Researcher: How does a binder grip a site where exposed aromatic and aliphatic side chains lie among charged and polar ones? It must cover the greasy parts without stranding polar groups. The target is an EVE domain-containing protein from a Dehalococcoidia bacterium.

Target sequence: MKSSPDQKPHCYFAVFGNPHTPGHVHVEEGGYGHKNLPEDLLQGDLLLLYCTGTYAKYQRSVPGFGIVSEVSKEFKKFKYDYFPFKIPLPLEYIRFQLTNQDLDKLSNIRFDSYWFFRISNESFSSVMRGALLSSNKNVF

Starting nanobody: QVQLQESGGGLVQPGGSLRLSCAASGTTLSYFANGWYRQAPGKERELVASINSDGRTRYAESVEGRFTISRDNVKNTLYLQMNSLKPEDTAMYYCRDPLTGSWGQGTQVTVSS

Co-folded model of the target and the binder:
């Protein structure tokens, strides 16, 4: 019922704050509960996993991407498979790759109020293309 | 090791033009997003222009319509064409590869009558 082969996956910018804050997790844990999951979050959706300035290990970077593996609207939980990049992608790199619309969303977001926001497939693809090419033959 | 070397700066009168170059080694510029920054004395560095891996460009409002960023993939070189220069464009100009965090040493642009 969820997966439609004729529909492109949605892409999200998923925000991770300090993992020692109650209710926060490490990006490598591959999921968590959230009281307000996006209505259209589906298995197979794509995540850029952004770590804020309070996330010491990956400060202001995207260390990897996720592919949503489970969504439970009933229990307000989701899981994703985690795929690390060879190096964490700095926010400056991300900002250069996003479309103008997604960059504007990023500039107006209050991270203490949002854990996810939708981005275009174009933005996701631009980030991935640069990241994969920069790894030479070592993709993941 | 990534190395970035800027050139093309100098002294120019208001209304003049300059073309800055940034030659790169140890990386392939066409795979990444790159930018030009500038820093005037006593001020913070600011982004002037960027070009992403797909060739999409962006400009600071203060230079839009006057400056053009470009990349030559054969020469592995980033350019900044600066037209209609104003005294407030006076600064040290740097190229940057944000993925590796590399900076060049900079090239001085001085716009003075």
């Amino acid at each position: 019922m969820k997966s439609s082969p004729d529909q492109k996956p949605h892409c999200y910018f998923a925000v991770f704050g300090n993992p020692h804050t109650p209710g926060h997790v490490h990006v490598e844990e591959g999921g968590y509960g959230h009281k307000n999951l996006p209505e259209d979050l589906l298995q197979g959706d794509l995540l850029l996993l952004y770590c804020t300035g309070t996330y010491a290990k990956y400060q202001r970077s995207v260390p990897g991407f996720g592919i949503v593996s489970e969504v439970s609207k009933e229990f307000k939980k989701f899981k994703y498979d985690y795929f690390p990049f060879k190096i964490p992608l700095p926010l400056e790199y991300i900002r250069f790759q996003l479309t103008n619309q997604d960059l504007d969303k990023l500039s107006n977001i209050r991270f203490d109020s949002y854990w996810f926001f939708r981005i275009s497939n174009e933005s996701f693809s631009s980030v991935m293309r640069g990241a994969l090419l920069s790894s030479n033959k070592n993709v993941f | 090791q990534v190395q970035l070397q800027e050139s093309g700066g100098g002294l120019v009168q208001p209304g003049g033009s300059l073309r800055l170059s940034c030659a790169a080694s140890g990386t392939t510029l066409s795979y990444f997003a790159n930018g030009w920054y500038r820093q005037a004395p006593g001020k913070e560095r600011e982004l002037v222009a960027s070009i992403n891996s797909d060739g999409r460009t962006r400009y600071a409002e203060s230079v839009e319509g006057r400056f053009t960023i470009s990349r030559d993939n054969v020469k592995n070189t980033l350019y900044l064409q600066m037209n209609s220069l104003k005294p407030e464009d006076t600064a040290m100009y740097y190229c940057r590869d944000p993925l590796t965090g590399s900076w060049g040493q900079g090239t001085q642009v001085t716009v003075s009558s």

Modeller: All structures and outcomes here are computed from models of the interface, not measured. Numbering runs sequentially along each chain, without an antibody scheme.

Researcher: The first trial makes the swaps Y31E and R96Q in the binder. Y31, in CDR1, rests on target L133, and R96, in CDR3, forms a salt bridge with target E92.

Modeller: The pair is predicted to destabilize the complex greatly, leaving no reliable pose. Removing the partner of E92 is a plausible cause, though the swaps cannot be separated.

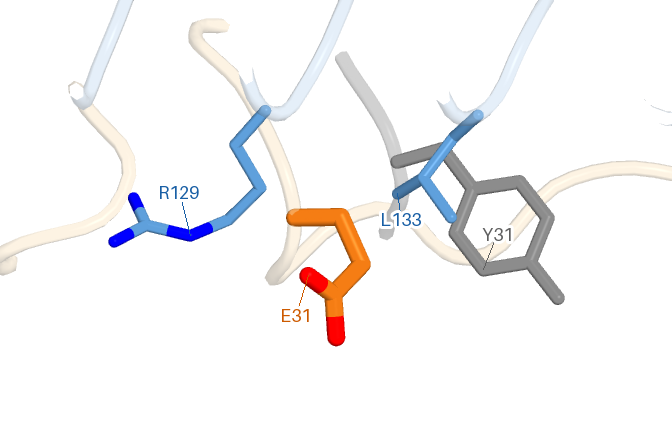
Y31E near target R129 and L133, with old side chains gray, new ones orange and target residues blue. In every panel, a dashed line is a polar contact in that particular model; the text counts only contacts that most of the models share.

Researcher: What about S50V and R58S in CDR2? S50 touches target F96. R58 hydrogen-bonds to the target backbone at R95, F96 and L98, and to N100.

Modeller: A large destabilization is predicted, with no dependable placement. Serine is probably too short to replace arginine's network, and valine may crowd F96.

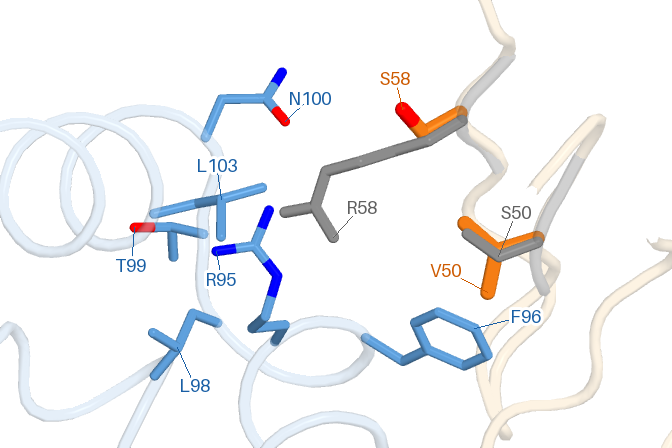
R58S and S50V with target R95, F96, L98, N100 and neighbours.

Researcher: Next come D54S and R96T. D54, in CDR2, bonds to target S126 and pairs with R129, while R96 pairs with target E92.

Modeller: These are predicted to destabilize the complex. S54 keeps the S126 bond, but both salt bridges go and T96 has no lasting contact. Leaving E92 without its charged partner may again be the cost.

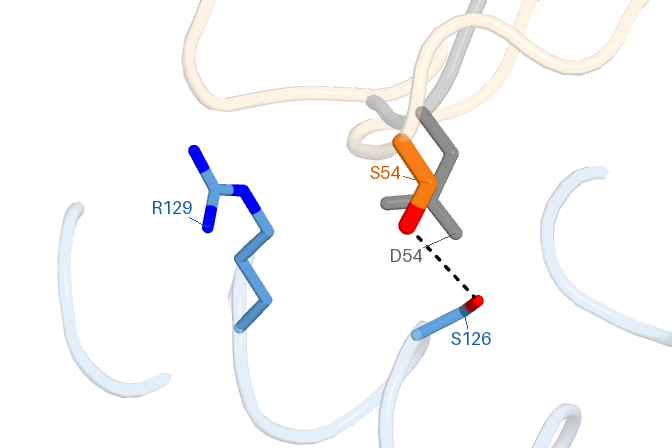
D54S with target S126 and R129.

Researcher: And T28I with Y31L, both in CDR1? T28 has no stable contact, and Y31 lies against target L133.

Modeller: They are predicted to stabilize the complex, giving a new running best. Neither new side chain holds the target, but binder F32 gains L133, and A33 gains Y93 and Q97, while N52 loses a bond to Q97. The benefit may come indirectly from the loop resettling.

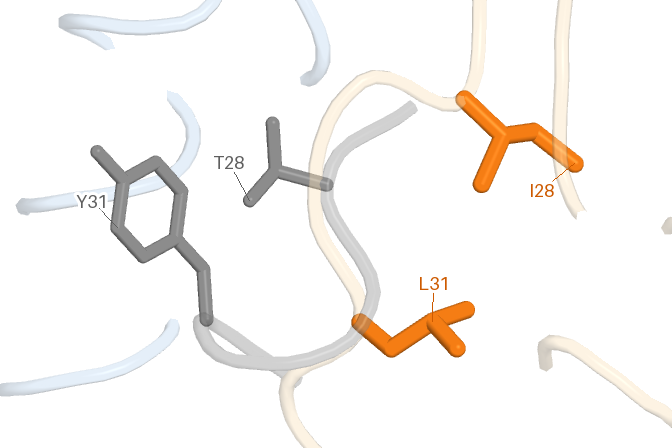
Y31L and T28I, with no target residue near enough to draw.

Researcher: Building on that, take P98V and T100Y in CDR3. P98 sits against target E92, Y93 and F96; T100 has no regular partner.

Modeller: The prediction is a strongly destabilized complex. V98 keeps those contacts, and Y100 reaches target I87 and N138, but binder A33 loses Y93 and Q97, and Y37 loses F96. Proline's rigidity may help seat the binder.

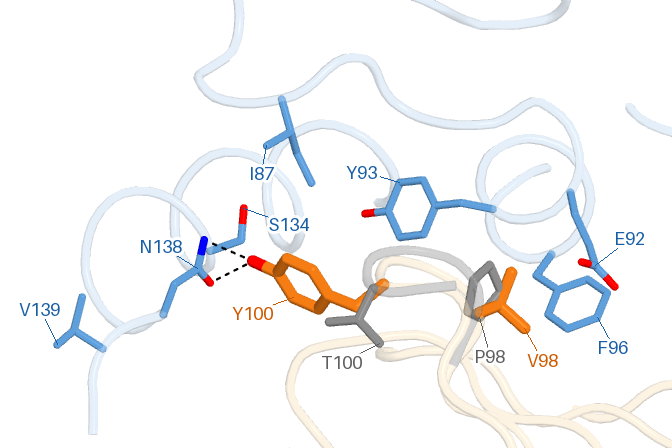
P98V and T100Y with target I87, E92, Y93, F96, N138 and neighbours.

Researcher: How about F32Y and S50L? F32, in CDR1, contacts target G130, L133 and S134, and S50 meets target F96.

Modeller: They are predicted to destabilize the complex severely, and no credible pose emerges. The added hydroxyl may be awkward to bury, or leucine too bulky beside F96.

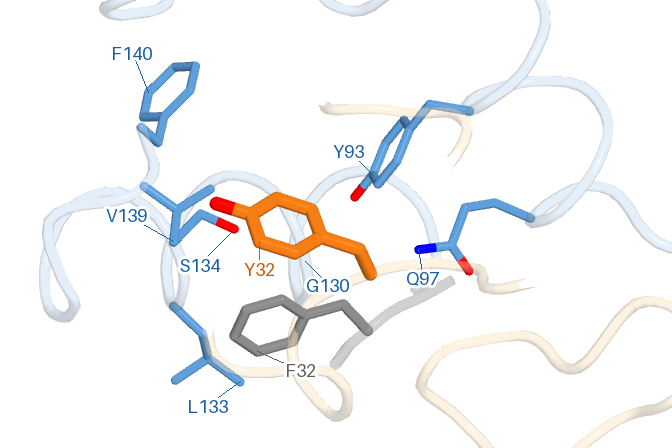
F32Y with target G130, L133, S134 and neighbours.

Researcher: In CDR2, consider N52S and S53R. Both original residues hydrogen-bond to target Q97, and S53 also touches S126 and R129.

Modeller: Again the complex is predicted to be far less stable, with no trustworthy pose. Arginine may be repelled by target R129, and the shorter serine may miss Q97.

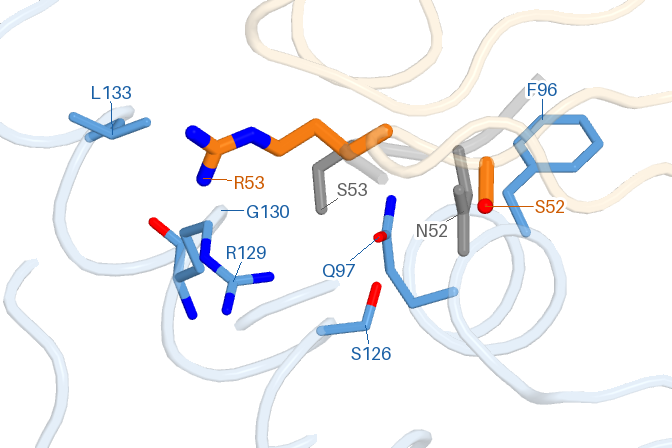
S53R and N52S with target Q97, S126, R129 and neighbours.

Researcher: What of S30W and N52Y? S30, in CDR1, grazes target K137, and N52 bonds to the backbone of target Q97.

Modeller: Predicted destabilization is large, and the binder's placement is uncertain. A ring at position 52 probably cannot reproduce the amide's close fit, though tryptophan could contribute.

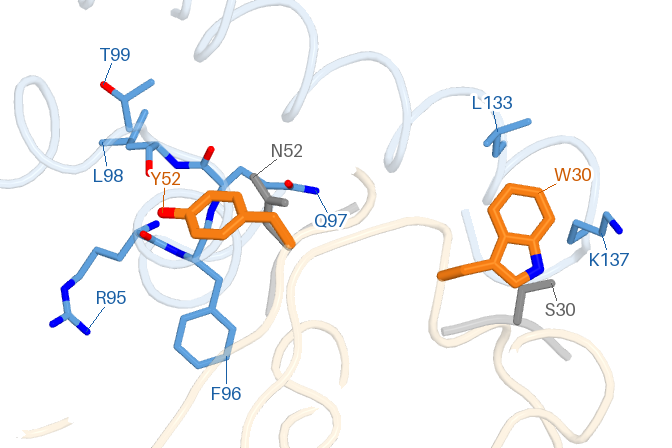
N52Y and S30W with target F96, Q97, K137 and neighbours.

Researcher: Now T27E and S53F. T27, in CDR1, makes no consistent contact, while S53 bonds to target Q97 and S126.

Modeller: This pair is predicted to destabilize the complex sharply. E27 finds no partner. F53 leans on target R129 and G130 but gives up the hydrogen bonds, and binder F32 loses G130 and L133. That suggests a small polar residue suits position 53.

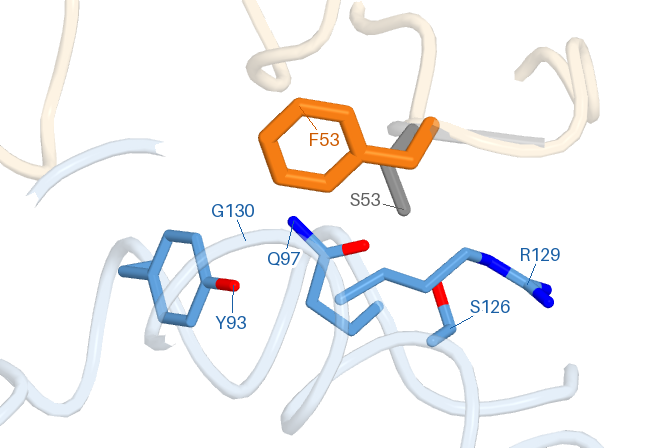
S53F with target Q97, S126, R129, G130 and Y93.

Researcher: Suppose S30A accompanies N52S. S30 brushes target K137, and N52 holds target Q97.

Modeller: A large loss of stability is predicted for the complex. A30 has no firm contact, S52 only skims target F96 and Q97, and binder D54 loses its salt bridge. Serine probably lacks the reach that asparagine supplies.

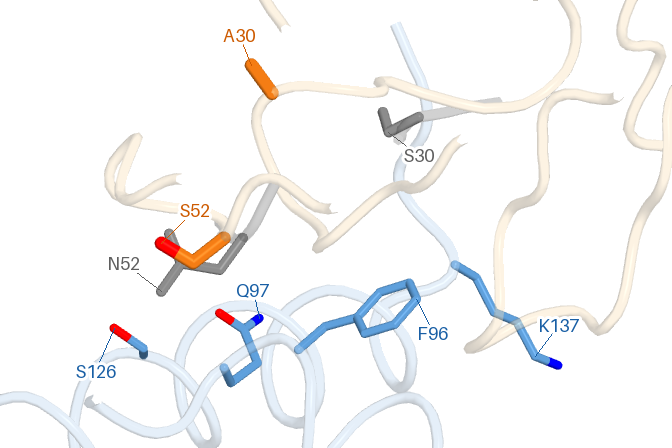
N52S and S30A with target F96, Q97, S126 and K137.

Researcher: What happens with N34F and D54N? N34, in CDR1, scarcely meets target F96; D54 bonds to target S126 and pairs with R129.

Modeller: They are predicted to stabilize the complex and become the running best, alongside T28I and Y31L. F34 still only grazes F96. N54 gives up the salt bridge but hydrogen-bonds to target E122 and S126, and binder Q1 and V2 gain backbone bonds to K137. Unlike aspartate, the amide can donate to glutamate, which may help, though neither swap is isolated.

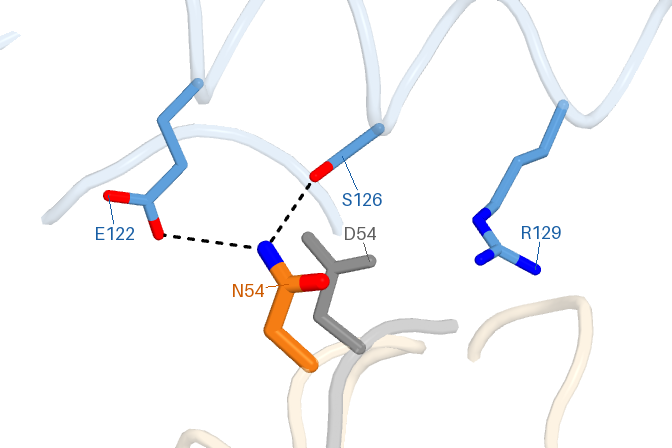
D54N with target E122, S126 and R129.

Researcher: From there, try F32I and R56Q. F32 now nestles among target Y93, R129, G130, L132 and V139. R56, in CDR2, touches target T99 and pairs with E122.

Modeller: These are predicted to destabilize the complex heavily. I32 touches just Y93 and L133, Q56 loses the salt bridge, and the K137 bonds disappear. Poorer filling and the missing charge could both matter.

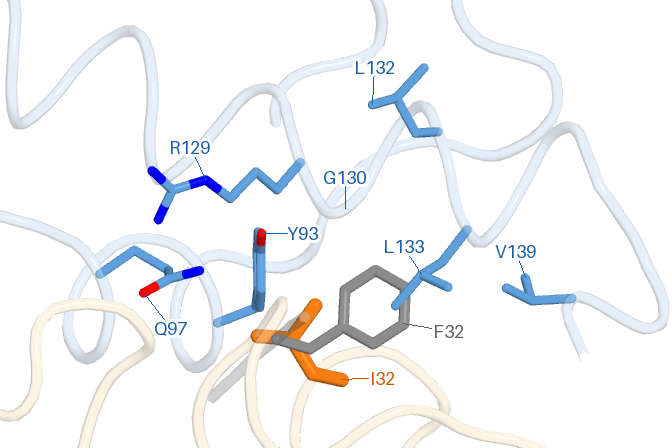
F32I with target Y93, R129, G130, L132, L133, V139 and Q97.

Researcher: And F34W with S50P? F34 hardly touches target F96, while S50 rests against it.

Modeller: Strong destabilization is predicted, without a convincing pose. Both positions lie on nanobody strands, which proline could distort and tryptophan could overcrowd.

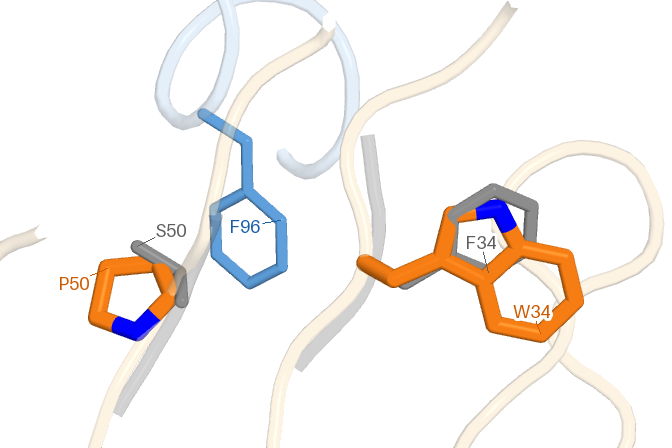
S50P and F34W with target F96.

Researcher: Back in CDR3, take R96K and P98D. R96 pairs with target E92, and P98 covers E92, Y93 and F96.

Modeller: The complex is predicted to be greatly destabilized, with no reliable arrangement. Lysine keeps the charge, but aspartate would put an acid beside E92 and the aromatic rings, a likely mismatch.

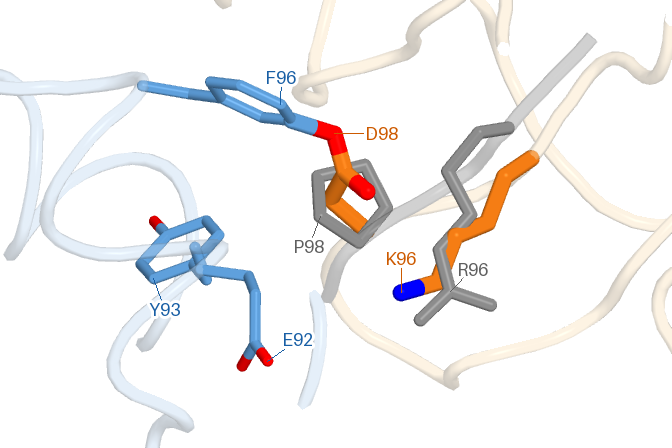
P98D and R96K with target E92, Y93 and F96.

Researcher: What about S30K and L99I? S30 now skims target R129, and L99, in CDR3, contacts target Y93, G130 and L133.

Modeller: They are predicted to destabilize the complex. K30 still only skims R129, I99 trades L133 for L89, and the K137 bonds are lost. Isoleucine's different branching may shift the fit.

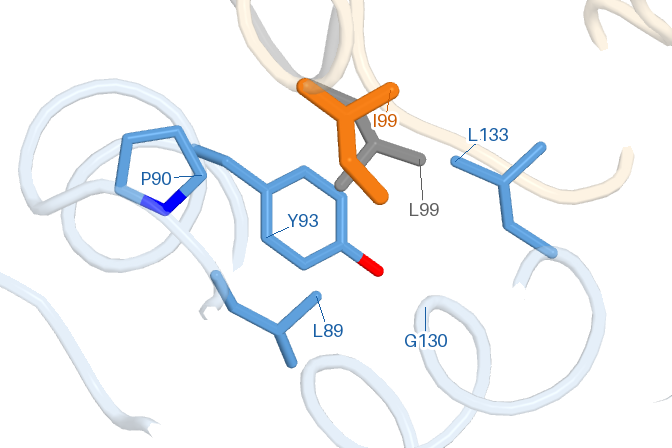
L99I with target L89, P90, Y93, G130 and L133.

Researcher: Consider L31F and F34N. L31 now touches target F140 and bonds through its backbone to R129; F34 grazes target F96.

Modeller: Here the prediction is a destabilized complex. The pose shifts, F31 has no lasting contact, N34 still grazes F96, and the K137 bonds go. Leucine may seat CDR1 better than a ring, but position 34 reverts too, so the cause is unclear.

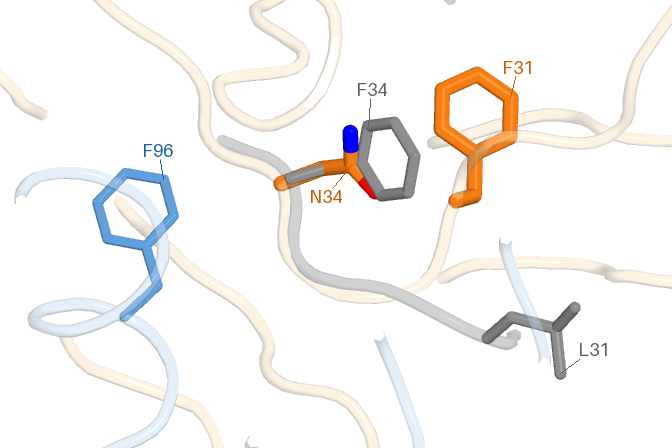
L31F and F34N with target F96.

Researcher: How do A33P and P98I fare? A33, in CDR1, lies on target F96 and Q97, and P98 on E92, Y93 and F96.

Modeller: They are predicted to destabilize the complex drastically, leaving the pose unresolved. Both positions fit closely against F96 and probably tolerate little change in shape.

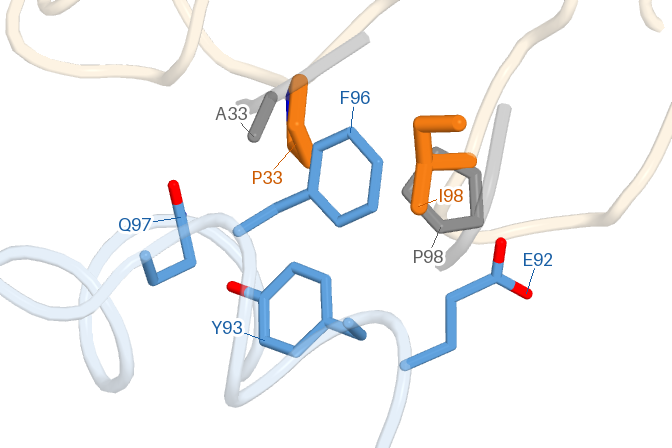
P98I and A33P with target E92, Y93, F96 and Q97.

Researcher: And F32W with S50Y? F32 sits between target Y93, G130 and their neighbours, and S50 against target F96.

Modeller: A large destabilization is predicted. Y50 keeps F96 and bonds to the backbone of target R95, but W32 touches only G130 and S134, and the K137 bonds vanish. The larger rings may push CDR1 out of place.

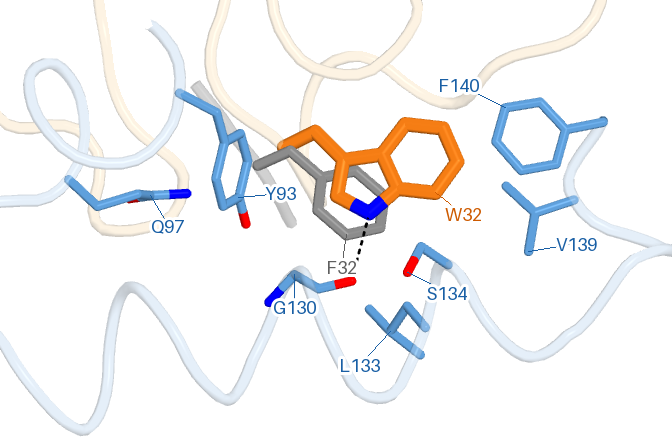
F32W with target Y93, G130, S134, V139 and neighbours.

Researcher: Which design is best overall?

Modeller: The one carrying T28I, Y31L, N34F and D54N. It is predicted to stabilize the complex greatly relative to the start, with a confidently modelled interface.

Final sequence: QVQLQESGGGLVQPGGSLRLSCAASGTILSLFAFGWYRQAPGKERELVASINSNGRTRYAESVEGRFTISRDNVKNTLYLQMNSLKPEDTAMYYCRDPLTGSWGQGTQVTVSS

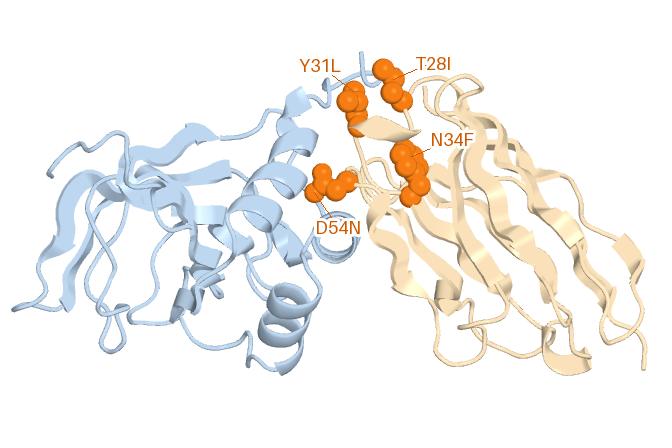
The whole final complex, target pale blue and binder pale orange, with changed side chains as orange spheres.

Researcher: So what does this target want from a binder?

Modeller: Swaps came in pairs, so individual preferences are inferences. The predictions favor compact A33, S50 and P98 around target F96, with F32 and L99 against Y93 and G130, and aliphatic I28 and L31 on F140. They favor binder R96 opposite target E92, R56 opposite E122, and R58 reaching the target backbone. Small polar N52 and S53 suit target Q97, and neutral N54 suits E122 and S126. They weigh against bulk at positions 50, 52 and 53, reshaping F32, replacing P98, and stripping the arginines of their charge or reach.